The binder covered a mostly helical surface on a Trp operon repressor family protein from Eubacteriaceae. This surface ran from a short loop and an exposed phenylalanine, past several serines, to a stretch rich in arginine and lysine.

The target sequence: MNKENFDLLLKCLSALESTDETLSFLEDLCTIKEIEDMQHRLEIAQGLFNGKTFSEVQEITGASSTTVSRVSRCLKYGTGYKTILEKIK

The starting design, a 93-residue minibinder that presented two helices to this surface: GHHHSRRRRREELKELKIIAIILKIILKILHIIIDILEKMLKRLREHRHHHGHHHHDEEEIRIIEEMKEIVEMIRDIVLDMLDIIEDQIEELQ

Computed backbone of the complex, before any changes:
Amino acid sequence: MNKENFDLLLKCLSALESTDETLSFLEDLCTIKEIEDMQHRLEIAQGLFNGKTFSEVQEITGASSTTVSRVSRCLKYGTGYKTILEKIK
Amino acid sequence: GHHHSRRRRREELKELKIIAIILKIILKILHIIIDILEKMLKRLREHRHHHGHHHHDEEEIRIIEEMKEIVEMIRDIVLDMLDIIEDQIEELQ
Repeated sequence: MNKENFDLLLKCLSALESTDETLSFLEDLCTIKEIEDMQHRLEIAQGLFNGKTFSEVQEITGASSTTVSRVSRCLKYGTGYKTILEKIK
Repeated sequence: GHHHSRRRRREELKELKIIAIILKIILKILHIIIDILEKMLKRLREHRHHHGHHHHDEEEIRIIEEMKEIVEMIRDIVLDMLDIIEDQIEELQ
């Protein structure tokens, strides 16, 4: 992924300092559907990160097998979910 | 003509949707297998932690880890196939 292509976005996201500020920014930047989808994926990632089975995560979140698979693949190969989820423990 | 192209396009769309359903069923099966393998690993790693290391325990853990890696690789291939199929469906709609 090329950092330079997303410089403005990354600067804005890194400048956020509170949950209220973050919500205000996301509400302006995104549709409600996009925010809901992001929240949904984070709930899936958190469940898997904490050791829940795929079946358990699907029951809790209502997610499709496709969505859970995509999040699981990101957890296996990526570092973004792991880093953030460890920080907010 | 246009009518034959529309009919062919609609038939292709139906076939793609069927393939997507099949791939999603395969994903569900792969998830069940991964869940089973992960449960087996958790049990073996807990036994090792409490009872010390044995060559037999390390061999079983290694075998199950390899099986899980293979199943996860298949899951990744199926996800790539779904991405392609869903892109083609989007183009035809």

Every structure and outcome here came from computation, and none was checked by experiment. Each candidate was made from the best design so far, called the template, and all swaps were in the binder.

## Candidate 1

His31Phe + Glu72Met raised predicted affinity and became the template. On the first helix, phenylalanine gave up histidine's hydrogen bond to target Ser69, kept its packing against Phe54, Ser65 and Val68, and reached Gln58. On the second, methionine lost a salt bridge to target Lys76. A nonpolar ring plausibly suited the patch around Phe54, although neither swap was tested alone.

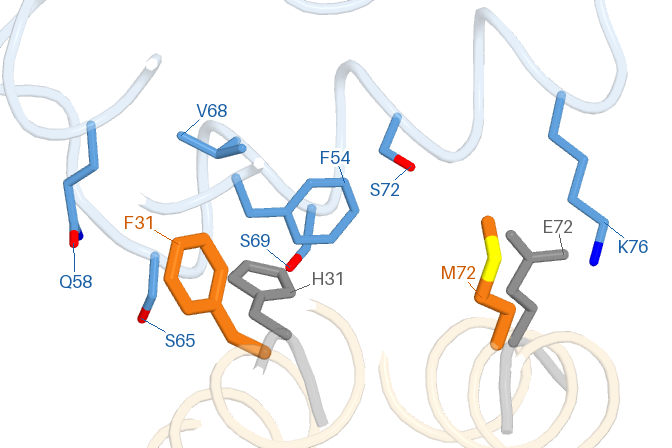
His31Phe + Glu72Met, with old side chains gray, new ones orange, and target residues including Phe54, Val68 and Lys76 blue. Each close-up shows one of several predicted models, with close polar atoms joined by dashes; the description keeps to bonds found in a majority of the models.

## Candidate 2

Lys42Tyr + Asp76Gly ranked far lower. In the template, Lys42 had hydrogen-bonded to the backbone of target Gly51, while Asp76 had rested against target Arg73 and bonded to Tyr77. The candidate could not be placed reliably, so lost contacts and glycine's tendency to loosen helices were only possible explanations.

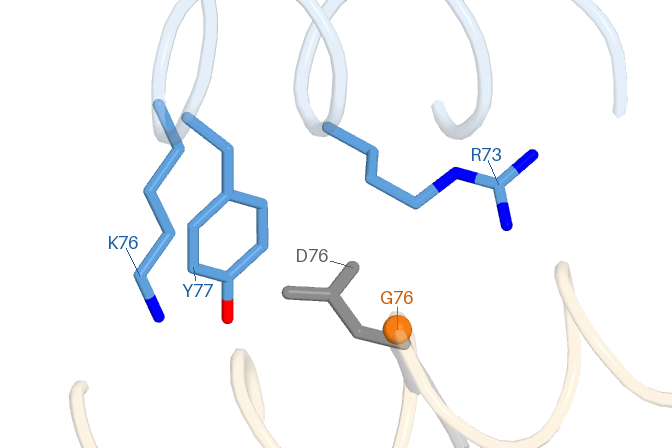
Asp76Gly, laid onto the template's pose beside target Arg73, Lys76 and Tyr77.

## Candidate 3

With Met72Gln + Arg75Lys, predicted affinity decreased sharply, and no dependable binding arrangement emerged. Binder Met72 had only grazed the target, whereas Arg75 had lain against target Ser69 and hydrogen-bonded to Ser72. Lysine preserved the charge but perhaps lacked the reach, and the glutamine may also have contributed.

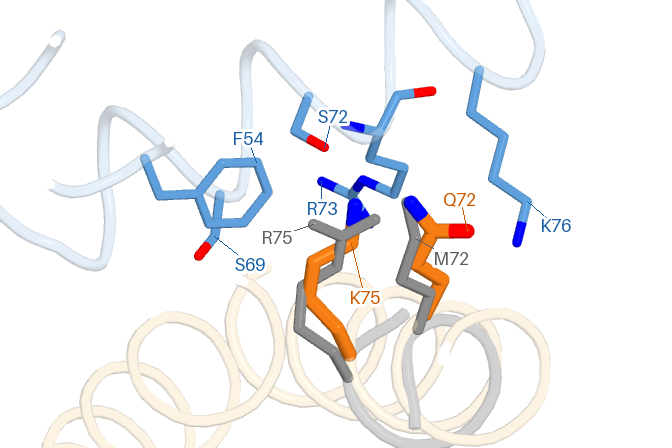
Met72Gln + Arg75Lys, overlaid on the template's pose near target Ser69, Ser72 and Lys76.

## Candidate 4

Leu27Ile + Met73Phe ranked higher, and both swaps were carried forward. Isoleucine brushed target Ser65 and Ser69 as well as Thr66, while position 73 stayed in faint contact with target Lys76. Nearby, binder Lys28 settled against target Ser65. These small changes did not clearly explain the gain.

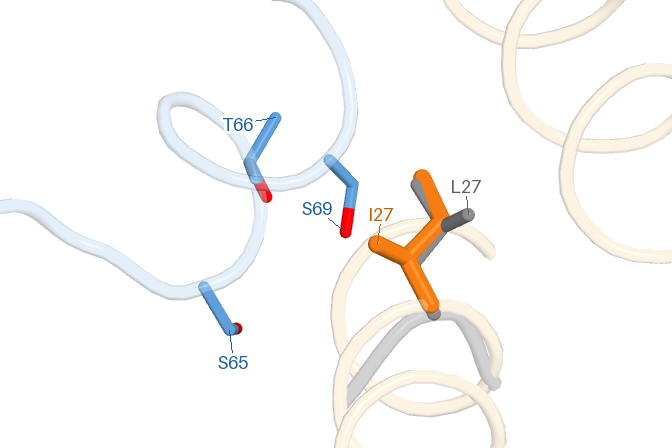
Leu27Ile beside target Ser65, Thr66 and Ser69.

## Candidate 5

Asp35Ser + Glu38Gln + Arg75Leu + Asp76Tyr was expected to enhance affinity and became the new template. Binder Ser35 retained hydrogen bonds to target Ser55, while Gln38 took over the bond to the Phe54 backbone. Leu75 stayed against target Ser69 but lost arginine's bond to Ser72.

Binder Tyr76 now bonded to that serine and spread across target Arg73, Lys76 and Tyr77. Its ring probably suited the long carbon stems of the basic residues, and removing Arg75 may have eased charge repulsion. The gain, however, belonged to the four swaps together.

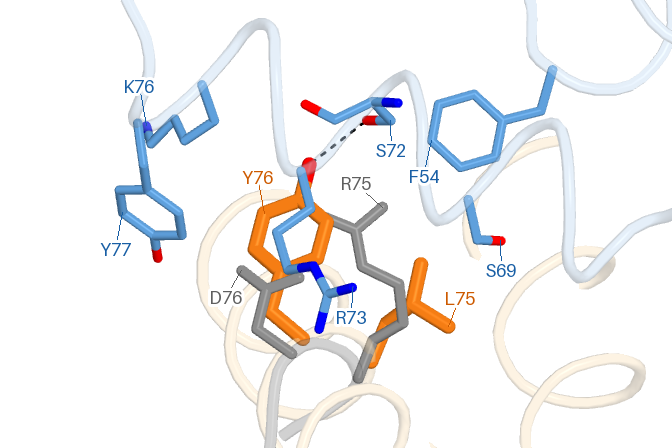
Arg75Leu + Asp76Tyr with target Ser69, Ser72, Arg73, Lys76 and Tyr77.

## Candidate 6

For Ile27Met + Ser35His, predicted affinity was much lower. Methionine pressed more closely on target Thr66. Histidine still bonded to the side chain of target Ser55 but lost serine's bond to its backbone. The ring may have been too bulky for that close approach, though the methionine could not be ruled out.

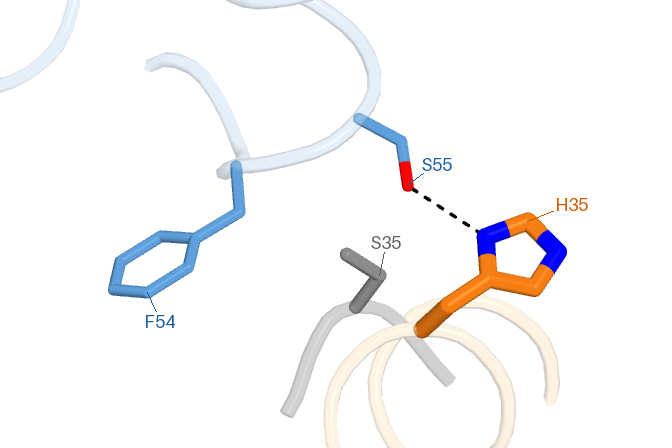
Ser35His next to target Phe54 and Ser55.

## Candidate 7

Gln38Glu + Glu69His + Leu75Ala + Leu79Ile ranked lower. Binder Glu38 added hydrogen bonds to target Ser55, and Ile79 added contact with target Thr66. However, histidine forfeited the salt bridge to target Lys76, and alanine scarcely reached Ser69. The lost charge pairing and packing may have outweighed the additions.

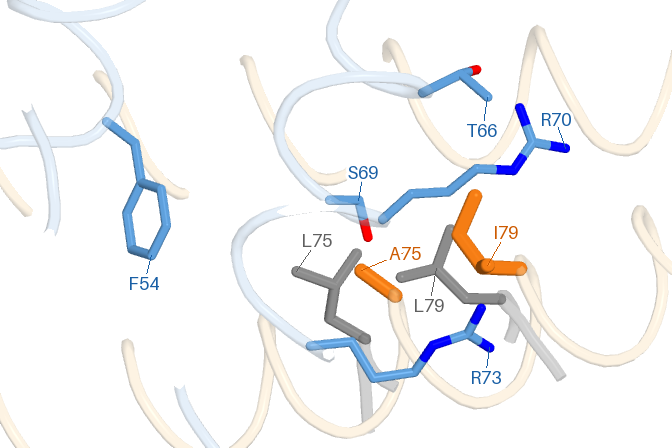
Leu75Ala + Leu79Ile facing target Thr66, Ser69, Arg70 and Arg73.

## Candidate 8

Ile25Gln + Ile34Ala left predicted affinity essentially unchanged, so the template stayed. Position 25 had no lasting target contact in either form. Alanine still met target Phe54, and binder Met72 joined it there, perhaps compensating for the smaller side chain.

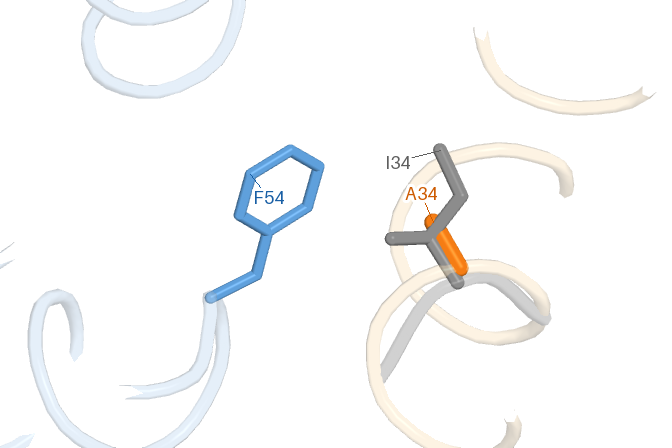
Ile34Ala beside target Phe54.

## Candidate 9

Ser35Val + Gln38Glu + Leu75Gln + Tyr76Asp was expected to reduce affinity. Valine, lacking a hydroxyl, lost the hydrogen bonds to target Ser55, although Glu38 reached that residue's backbone and Gln75 bonded to target Ser69. Binder Asp76 lost tyrosine's hold on target Ser72. It formed a salt bridge with target Lys76, but binder Glu69 lost its own, so the added charge probably bought little.

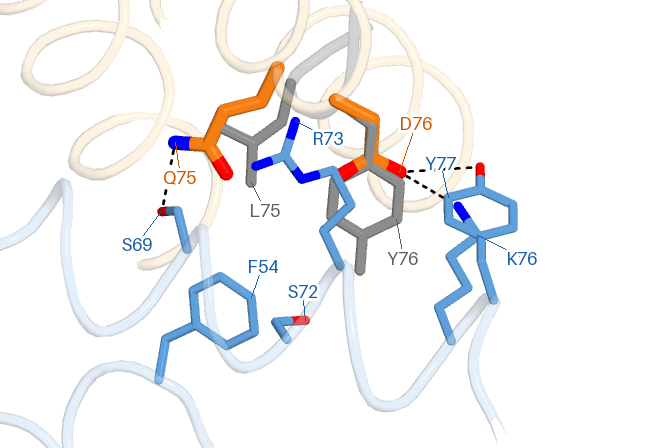
Leu75Gln + Tyr76Asp near target Ser69, Ser72, Lys76 and Tyr77.

## Candidate 10

Lys28Pro + Ile32Lys + Ile34Ala + Tyr76Asp lowered predicted affinity greatly and gave no trustworthy model of the complex. Binder positions 28 and 32 had contributed little direct contact, but proline could have disrupted the first helix. Removing tyrosine's broad contact on the second may have compounded the damage.

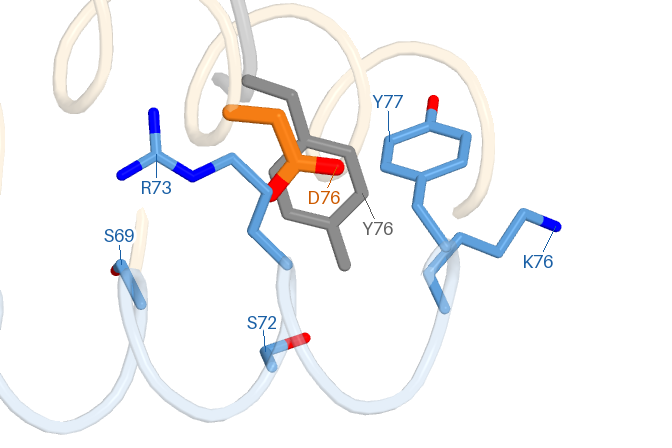
Tyr76Asp, superimposed on the template's pose by target Ser72, Arg73, Lys76 and Tyr77.

## Candidate 11

Ile34Ala + Tyr76Leu ranked below the template. Leucine still leaned on target Arg73 and Tyr77, but the hydrogen bonds to Ser72 and the packing against Lys76 disappeared. Since Ile34Ala had been tolerated in candidate 8, the missing tyrosine was the likelier cause, suggesting that nonpolar bulk alone was insufficient here.

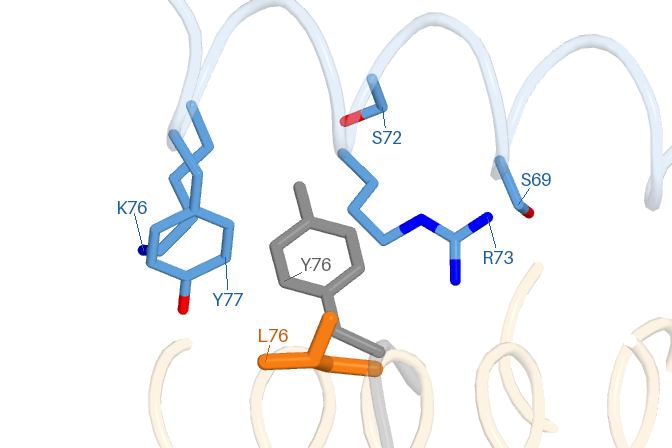
Tyr76Leu among target Ser72, Arg73, Lys76 and Tyr77.

## Candidate 12

With Ile34Ala + Asp80Leu, predicted affinity decreased. Alanine again kept contact with target Phe54, but leucine could not replace aspartate's salt bridge to target Arg73. Hydrogen bonds to target Ser55 and the Ser72 backbone also vanished. Comparison with candidate 8 pointed to the loss of the acid.

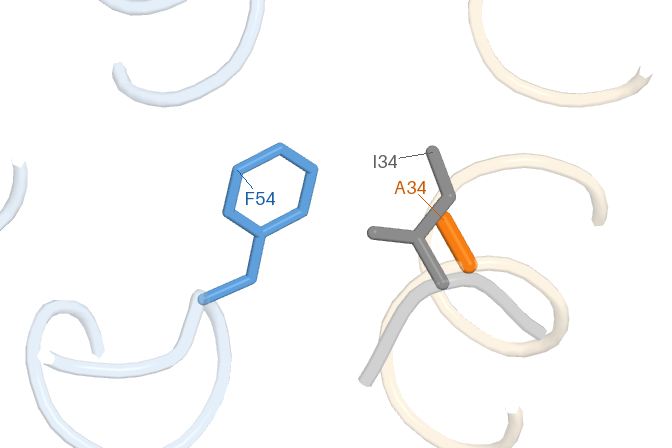
Ile34Ala with target Phe54.

## Candidate 13

Lys39Phe + Glu69Thr + Met72Asn + Glu86Asp ranked much lower, and its placement on the target was uncertain. Binder Lys39 and Met72 had made only glancing contacts, whereas Glu69 and Glu86 had paired with target Lys76 and Arg70, respectively. Removing one charge and shortening the other's reach may have undermined both salt bridges.

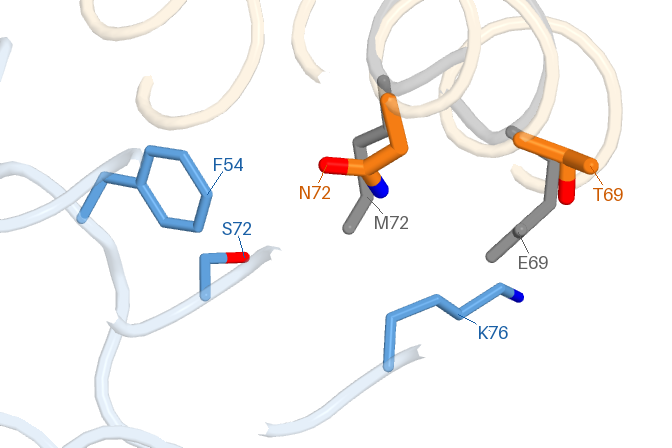
Glu69Thr + Met72Asn, laid onto the template's pose near target Phe54, Ser72 and Lys76.

## Candidate 14

Phe31Trp + Leu75Asn + Leu79Asn + Leu82Tyr was expected to reduce affinity severely, and its contacts could not be assigned with confidence. Binder Leu75 and Leu79 had covered target Ser69, with Leu79 also lying along Arg70 and Arg73. Polar asparagines probably replaced that packing poorly, while the larger aromatics may have crowded the interface.

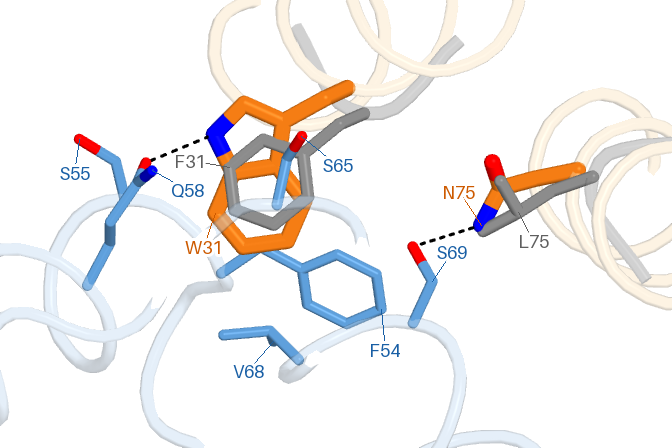
Phe31Trp + Leu75Asn with target Phe54, Gln58, Val68 and Ser69.

## Candidate 15

Lys39Asp + Glu59Arg ranked about level with the template and was not kept. Position 39 traded a faint contact with target Ser55 for one with Thr53, and position 59 never steadily engaged the target. Both charge reversals were presumably too peripheral to matter.

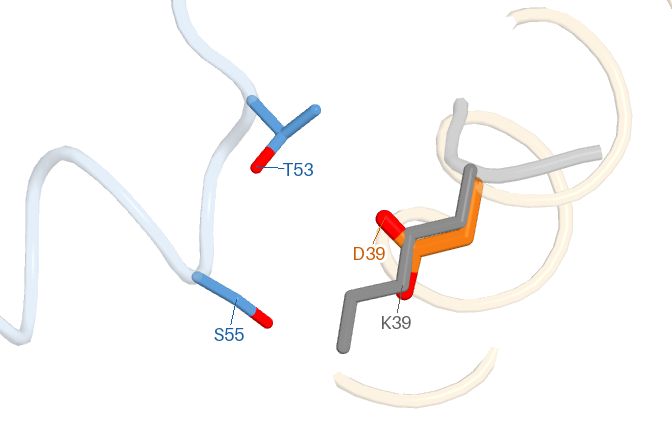
Lys39Asp near target Thr53 and Ser55.

## Candidate 16

After Ile27Phe + Met72Val + Phe73His + Leu79Met, predicted affinity was far lower. Of the replaced residues, only Leu79 had sat firmly on the target, against Ser69, Arg70 and Arg73. Flexible methionine might have fitted less well, but with four swaps and no reliable structure, the cause remained open.

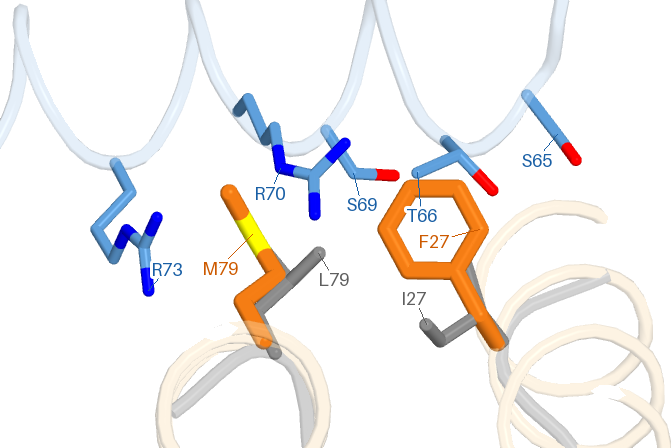
Ile27Phe + Leu79Met, overlaid on the template's pose beside target Thr66, Ser69, Arg70 and Arg73.

## What the predictions favored

Candidate 5 was the best design overall and ranked far higher than the start. It combined its own four swaps with His31Phe + Glu72Met and Leu27Ile + Met73Phe, and its interface was modelled with confidence.

The final sequence: GHHHSRRRRREELKELKIIAIILKIIIKILFIIISILQKMLKRLREHRHHHGHHHHDEEEIRIIEEMKEIVMFILYIVLDMLDIIEDQIEELQ

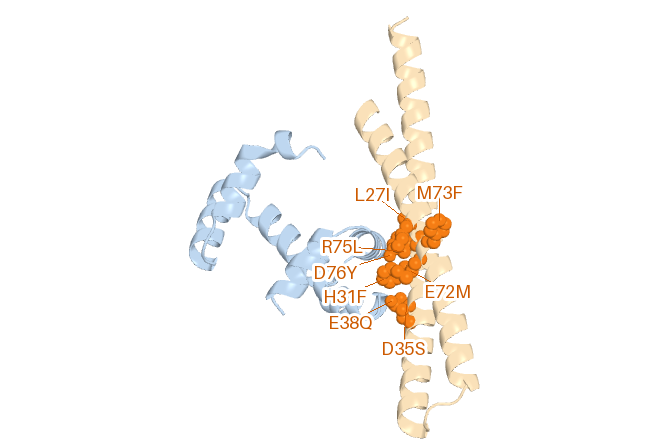
The final complex, with the target pale blue, the binder pale orange, and side chains that differ from the start as orange spheres.

On the binder's first helix, the predictions favored phenylalanine at 31 against target Phe54 and Val68. Beside it, a small polar residue at 35 and glutamine at 38 bonded to the backbone of target Ser55 and Phe54, while Lys42 paired with target Glu56.

On the second helix, they favored leucines at 75 and 79 over target Ser69, and tyrosine at 76 to combine broad packing with hydrogen bonds to target Ser72. Acids surrounded these residues: binder Glu69 met target Lys76, while Asp80, Asp83 and Glu86 engaged target Arg73 and Arg70.

Because swaps came in groups, the warnings were inferences. Predicted affinity was lower in candidates that replaced Tyr76, removed salt-bridging acids, enlarged Ser35, disturbed the central leucines, or put glycine or proline into a helix. The preferred binder paired a closely packed aromatic and leucine center with well-placed hydrogen bonds and negative charges facing the target's basic stretch.